Substitutions in a Nanobody Designed Against a PRC-Barrel Protein

The surface this nanobody covers, on a PRC-barrel domain containing protein from Halobacteriales, is part hydrophobic patch and part polar loop. Methionine, leucine and tryptophan side chains meet the nanobody's framework, while a phenylalanine, several aspartates and stretches of exposed backbone meet its three complementarity-determining regions (CDRs). Every structure here is computed, and every effect comes from comparing predicted interfaces rather than from measurement.

Target sequence: MASDANITESDEGKNVVGSGGNDIGRVVEVSGGQAHVEPDPDISDTVMSKLGWGSRSEDSFPLDESDIDTVTDNEIRLRSL

Starting nanobody: EVQLVESGGGLVQPGGSLRLSCAASGRTFRLFRMGWFRQAPGQEREFVALIRWIDGKTDYSDSAKGRFTISRDNAKNTVYLQMNSLKPEDTGVYFCAAASLIKGDLNYWGQGTQVTVSS

Co-folded model of the target and the binder:
């Protein structure tokens, strides 16, 4: 179901959250029908993070409009992915 | 319910190859980093390789670079570690791991598969 899933450059800077509302990251660029999301830093103290995994693969990643459930003024909420 | 199941471990001679598999089930993993840690007896668990599911971005430890390749099969929900040019120091238990990009989400470990590199 597509609702408010159109993404434009006006959505740059918006917070990105999972379907349950938890933080994922922030839109740093919109181009080619994709939102490029920079994940928030992983500051958890899990074994994975402590062994150096938490700082790896922090490059932005693309999301298509089909990944998005809703777009509001401040926030982009993703579908369950 | 959620499971990460490793396979492909075994005994191999130095210079040999093994391919590890990690079959993931019980939820969607598109917003996860997935990959491998290993642990030798008496040693700390150490990072080997990861792949970010959504875009296939990879990273490797210094000891894995050039010898190991991580990949994924979206249709089978499976992550692979191709290990070439194996050395005795690669011996250990290899654990599949998955960590969410969503803050507060759960992380997962597999049970481990033994890799032994010996003459």
């Amino acid at each position: 179901m597509a609702s408010d899933a159109n993404i434009t450059e006006s959505d740059e800077g918006k917070n990105v959250v999972g379907s349950g509302g938890n933080d994922i990251g922030r839109v740093v660029e919109v181009s080619g029908g994709q939102a490029h999301v920079e994940p928030d830093p992983d500051i958890s103290d899990t074994v994975m993070s402590k062994l150096g995994w938490g700082s790896r693969s922090e490059d932005s990643f693309p999301l298509d409009e089909s990944d998005i459930d809703t777009v509001t003024d401040n926030e982009i909420r993703l579908r369950s992915l | 319910e959620v499971q990460l199941v490793e396979s492909g471990g075994g005994l191999v001679q130095p210079g040999g190859s093994l391919r590890l598999s990690c079959a993931a089930s019980g939820r969607t993993f598109r917003l996860f980093r997935m990959g491998w840690f290993r642990q030798a007896p008496g040693q700390e668990r150490e990072f080997v390789a990861l792949i970010r599911w959504i875009d296939g971005k990879t990273d490797y430890s210094d000891s894995a670079k050039g010898r190991f390749t991580i990949s994924r099969d979206n249709a089978k929900n499976t992550v692979y570690l191709q290990m070439n040019s194996l050395k005795p120091e690669d011996t250990g238990v290899y654990f599949c791991a998955a960590a969410s990009l969503i803050k507060g989400d759960l992380n997962y470990w597999g049970q481990g598969t033994q890799v032994t590199v010996s003459s």

Residues are numbered sequentially along each chain, not by an antibody scheme. In the starting design, which is the first incumbent, CDR1 lies against the target's terminal L81. CDR2 follows the target from R56 to F61, and CDR3 reaches target N22, D23 and I24. Framework residues F37 and W109 together cover target V47, M48, L51 and W53.

1. The predicted interaction made by the G104P mutant loses a great deal of strength against the incumbent. Binder G104, in CDR3, only grazes target N22, yet with proline there the nanobody has no reliable placement on the target. So slight a contact cannot explain the loss. The loop may need the backbone freedom or small size of glycine, which is retained.

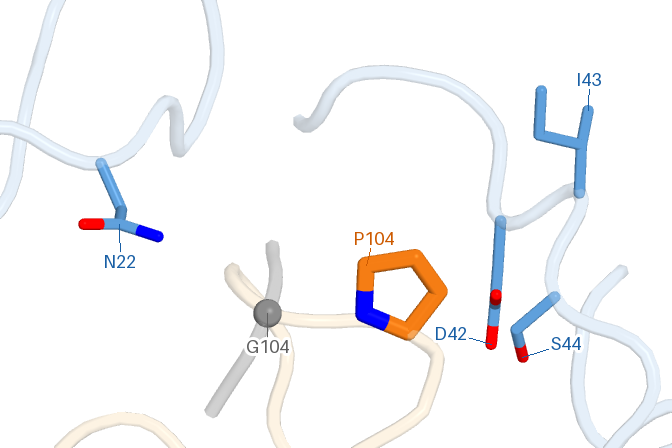
G104P overlaid on the incumbent's pose near target N22, D42, I43 and S44, with the old residue in gray, the new in orange and the target's in blue. Only one of the repeated predictions is pictured each time, with dashes for its possible hydrogen bonds; the text counts only contacts that most of the models share.

2. Once R30K/L50M is made, the binder is expected to grip the target more tightly than the incumbent does. In CDR1, K30 does what arginine did, forming a salt bridge with target D67 and meeting target L81 through packing and a backbone hydrogen bond. In CDR2, M50 stays against target W53 but exchanges target R56 for S57. Binder F47 also leaves target R56, for G52 and G54. There are apparent costs: the salt bridges from binder R33 to target D42 and from binder D59 to target R56 disappear, and binder K57 now lies near the like charge of target R56. Flexible methionine may settle more easily against this part of the target, but neither substitution is tested alone. The double mutant becomes the incumbent.

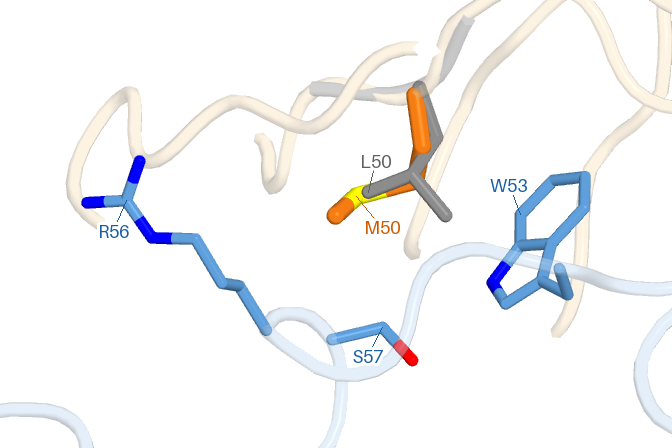
L50M with target W53, R56 and S57.

3. The G104Y mutant shows far poorer predicted binding. Glycine's glancing contact with target N22 gives way to a complex too uncertain to interpret. Since both rigid proline and bulky tyrosine fare badly, this point in CDR3 probably either lacks room for a side chain or adopts a conformation that favors glycine. The incumbent stands.

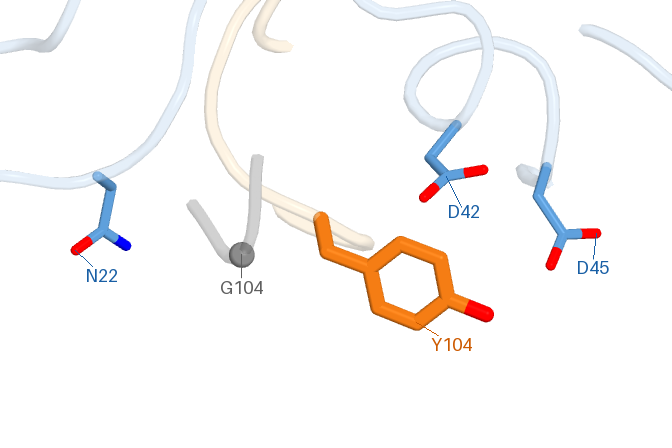
G104Y overlaid on the incumbent's pose, with target N22, D42 and D45.

4. With S100N/K103Y, affinity for the target is predicted to decrease sharply. In the incumbent's CDR3, S100 just brushes target I43, whereas K103 makes backbone hydrogen bonds with target N22 and D23, rests against D23 and D42, and forms a salt bridge with the latter. The mutant has no dependable binding mode. Removing a positive charge from these acidic surroundings is a plausible cause, though N100 may contribute. Neither substitution is kept.

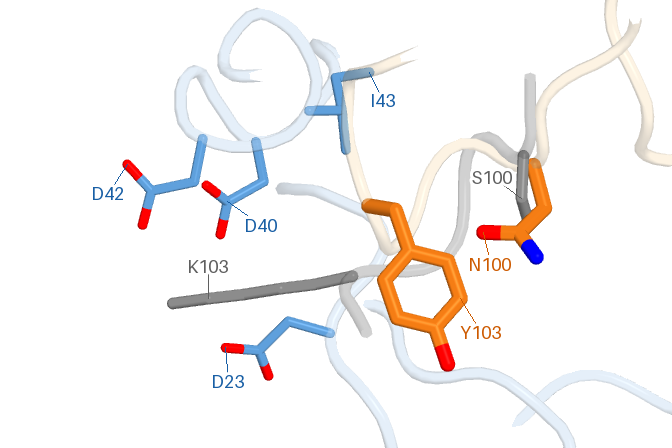
S100N/K103Y overlaid on the incumbent's pose, with target D23, D40, D42 and I43.

5. The K30R/I54R mutant is computed to bind much less strongly. Binder K30 pairs with target D67, and I54 in CDR2 lies on the strand residues F61 and L63 of the target; the replacements cannot be located with confidence. Arginine at position 30 made the same contacts as lysine in the starting design, so suspicion falls on I54R, which would press a charge against hydrophobic side chains. The pair does not prove this, and both are discarded.

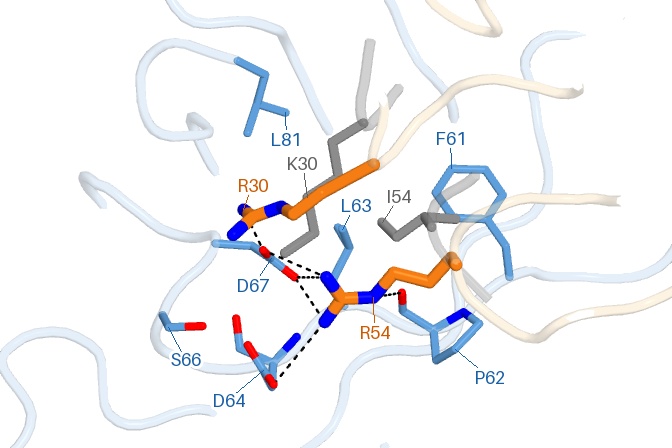
K30R/I54R with target F61, P62, L63, D64, S66, D67 and L81.

6. With K57I, the modelled association of the binder with the target seems to improve. Lysine at this CDR2 position forms a salt bridge with target D59 but also sits close to the positive charge of target R56. Isoleucine lies against both residues without either electrostatic effect, which suggests that shedding the repulsion while keeping the packing outweighs the lost bridge. Elsewhere, binder K103 gives up its contacts with target D42, salt bridge included, to rest on target D40 and hydrogen-bond to its backbone. Binder W109 gains contact with target V47, and binder F47 loses target G52. K57I joins R30K/L50M in the incumbent.

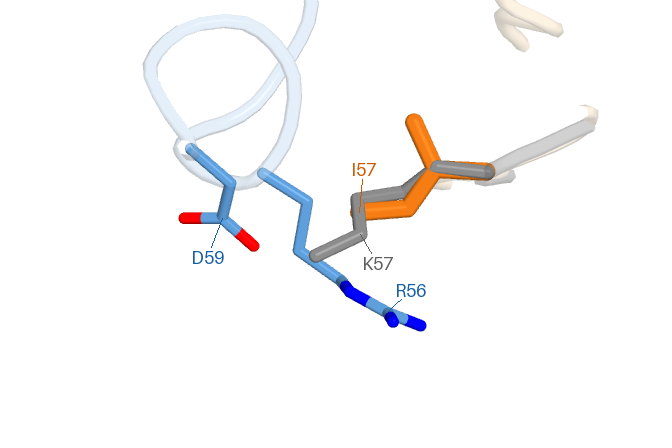
K57I with target R56 and D59.

7. The interaction made by the R52Y mutant is predicted to lose much of the incumbent's strength. R52, in CDR2, hydrogen-bonds to the backbone of target S57, D59 and S60 while leaning on F61. With tyrosine, no credible complex emerges. A guanidinium group can donate hydrogen bonds in several directions at once, and a single hydroxyl presumably cannot hold the same stretch of backbone. Arginine stays.

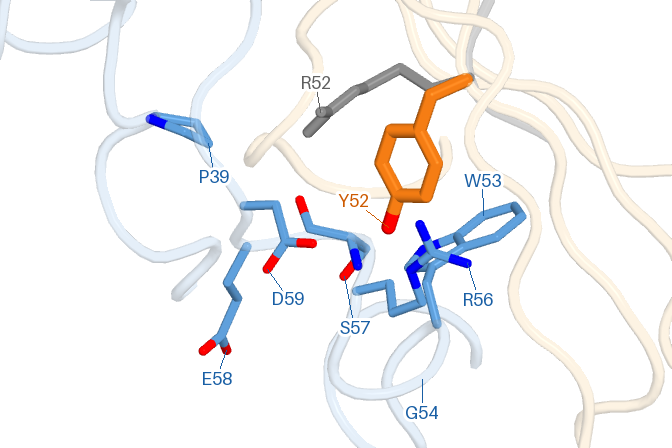
R52Y overlaid on the incumbent's pose, with target P39, W53, G54, R56, S57, E58 and D59.

8. Once F29R/L101A is made, the binder is expected to grip the target far more loosely than the incumbent does. F29 in CDR1 scarcely reaches target L81, while L101 in CDR3 sits on target F61. The mutant's position on the target is unresolved. Alanine would withdraw hydrophobic cover from F61, and arginine could disturb CDR1, but the two effects cannot be separated here. Both substitutions are dropped.

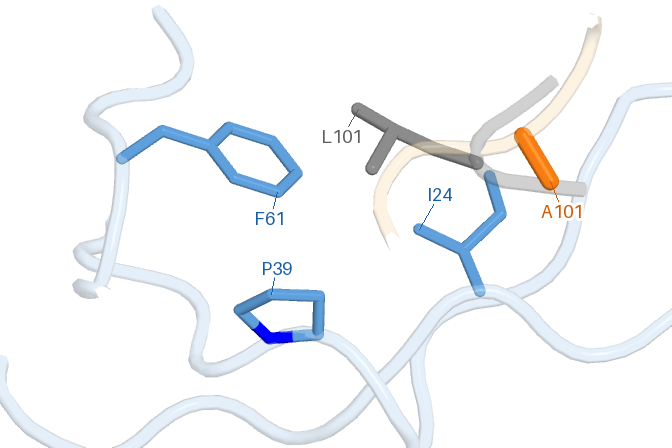
L101A overlaid on the incumbent's pose, with target I24, P39 and F61.

9. The L101F mutant shows much poorer binding in the prediction. An aromatic ring might seem a natural partner for target F61, but no well-defined interface replaces the one leucine supports. Binder R52 and I54 also lie against F61, so the remaining space may fit a branched aliphatic side chain better than a larger, flat ring. Leucine is retained.

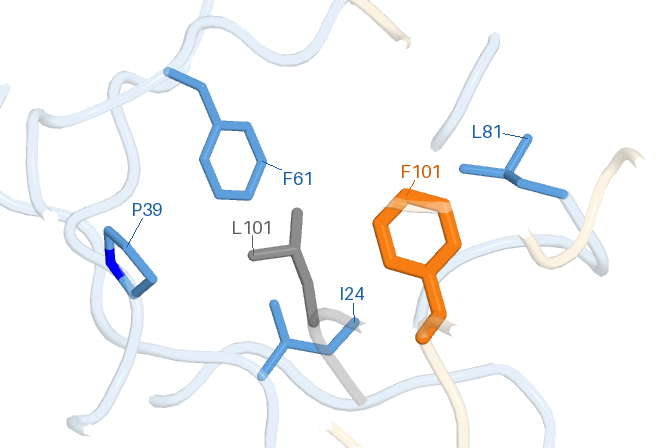
L101F overlaid on the incumbent's pose, with target I24, P39, F61 and L81.

10. In the event of I57K/Y108W, affinity is expected to decrease steeply. Binder I57 rests on target R56 and D59, and Y108 in CDR3 only skims target M48; the mutant yields no trustworthy contacts. Restoring lysine undoes an earlier gain, but mutant 2 carries that lysine and still forms a defined complex. Y108W is the only difference between the two, so it probably accounts for the further loss, for reasons the contacts do not reveal. The incumbent is unchanged.

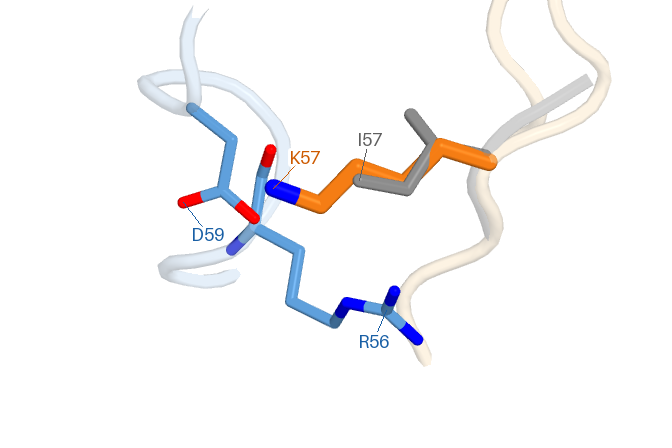
I57K overlaid on the incumbent's pose, with target R56 and D59.

11. The D55W mutant is predicted to bind far less strongly. D55, in CDR2, lies against target P62, and with tryptophan the nanobody finds no convincing orientation. The large indole may crowd the target strand, or aspartate may help shape the turn that presents binder R52 and I54. The substitution is rejected.

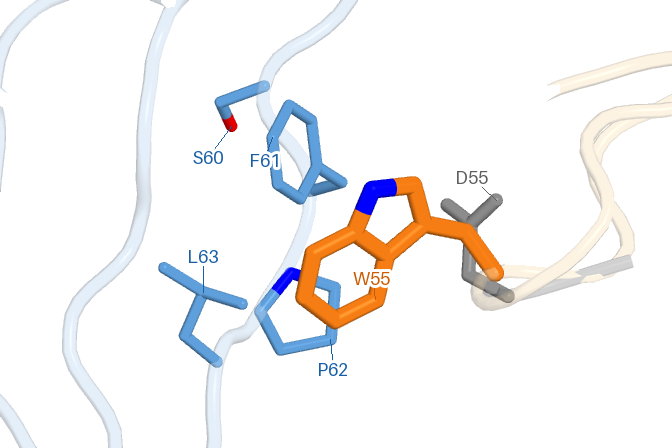
D55W overlaid on the incumbent's pose, with target S60, F61, P62 and L63.

12. With D59E/K103T, the computed association seems to deteriorate severely. Binder D59, in CDR2, touches target G54 and R56 and hydrogen-bonds to the backbone of target S55 and R56. Binder K103 links target N22 and D23 to the backbone of target D40. Neither replacement can be placed reliably. Glutamate may be too long for the first arrangement, and threonine too short for the second. Either could be responsible, and neither is carried forward.

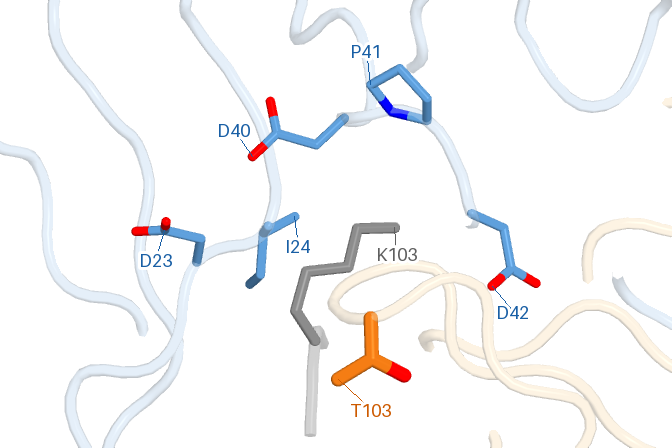
K103T overlaid on the incumbent's pose, with target D23, I24, D40, P41 and D42.

13. The modelled interaction made by the I102F mutant loses strength heavily against the incumbent. I102, in CDR3, fits against target N22 and I24, whereas phenylalanine leaves the binding geometry uncertain. A larger ring could push the loop away and strain the backbone hydrogen bonds of its neighbor, binder K103. Isoleucine remains.

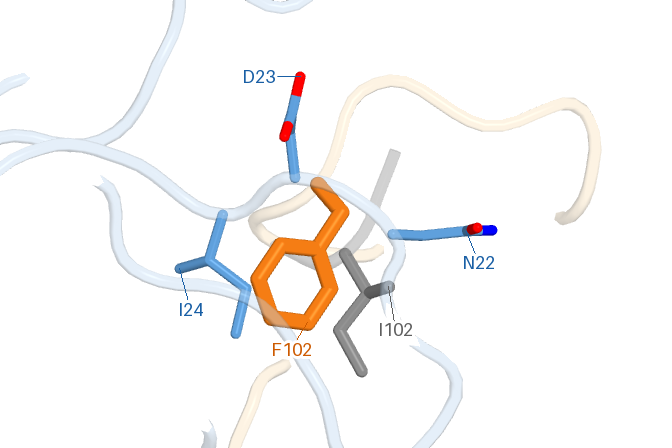
I102F overlaid on the incumbent's pose, with target N22, D23 and I24.

14. Once F29G is made, the binder is predicted to hold the target much more loosely than the incumbent does. The marginal contact between binder F29 and target L81 does not explain why a clear binding mode disappears. Phenylalanine here commonly points into the nanobody's own core, and it may support CDR1 from beneath. Such a role would also fit the result for mutant 8, which has arginine at this position. F29 is kept.

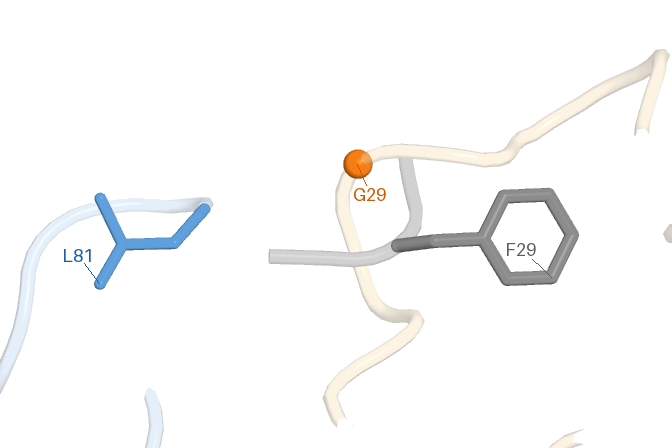
F29G overlaid on the incumbent's pose, with target L81.

15. The N107H mutant shows far poorer computed binding. N107, in CDR3, meets the target's helical M48, as do binder F37, A97 and W109. Histidine gives no settled complex, perhaps because its ring is too large for the close packing around that methionine. The incumbent again stands.

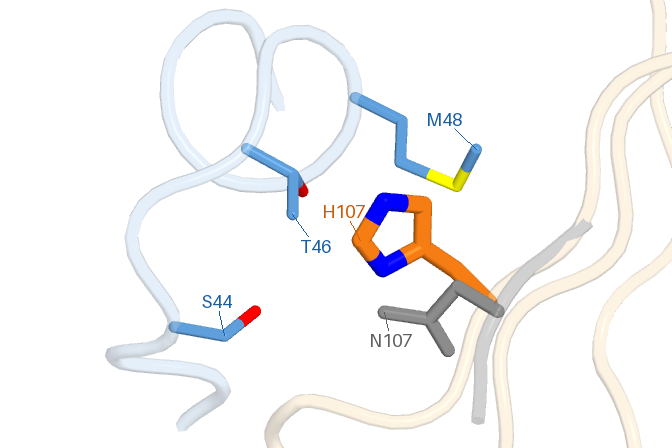
N107H overlaid on the incumbent's pose, with target S44, T46 and M48.

16. With A97T/Y108D, predicted affinity decreases greatly. At the base of CDR3, A97 nestles against target M48 and W53, while Y108 hardly reaches M48. The mutant's contacts cannot be assigned. Threonine may overfill the space that alanine occupies, and the poor showing of both mutants altered at position 108 hints that tyrosine supports the loop. Neither substitution is isolated, and neither is adopted.

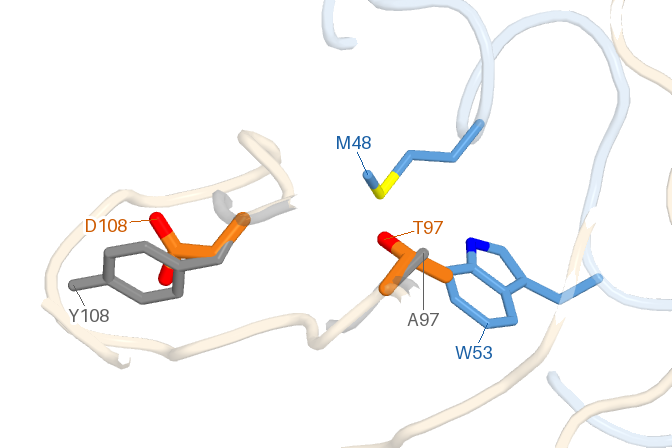
A97T/Y108D overlaid on the incumbent's pose, with target M48 and W53.

The best design overall is mutant 6, which carries R30K/L50M/K57I. Its interface is modelled with confidence, and it is predicted to bind far better than the starting nanobody.

Final sequence: EVQLVESGGGLVQPGGSLRLSCAASGRTFKLFRMGWFRQAPGQEREFVAMIRWIDGITDYSDSAKGRFTISRDNAKNTVYLQMNSLKPEDTGVYFCAAASLIKGDLNYWGQGTQVTVSS

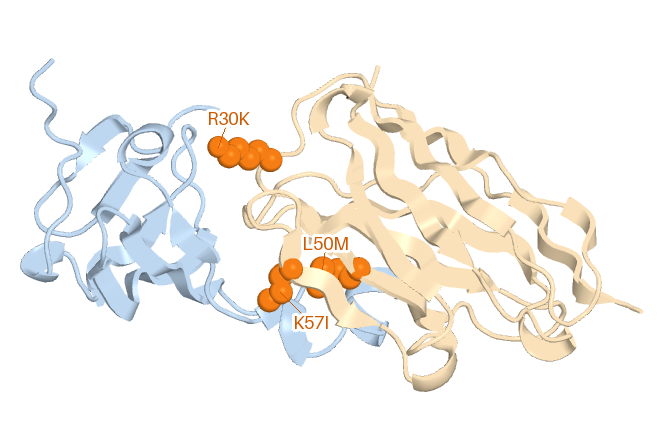
The whole final complex, with the target in pale blue, the binder in pale orange and the side chains changed by R30K/L50M/K57I as orange spheres.

Against this target, the predictions favor closely fitted hydrophobic packing combined with hydrogen bonds to exposed backbone. The target's patch around M48 and W53 is covered by the binder's aromatic F37, F47 and W109, flexible M50, and compact A97, A99 and N107. Target F61 is best served by aliphatic side chains at binder positions 54 and 101, and target I24 by isoleucine at binder position 102. The main polar anchors are binder R52 and D59, which hold backbone within target S55 to S60; binder K103, which engages target N22, D23 and D40; and a positive charge at binder position 30, opposite target D67. Beside target R56, the predictions prefer uncharged isoleucine to lysine at binder position 57, even at the price of a salt bridge. They disfavor new aromatic rings in CDR2 and CDR3, and they argue for keeping binder F29, G104 and probably Y108, which make little contact with the target but may shape the loops that do.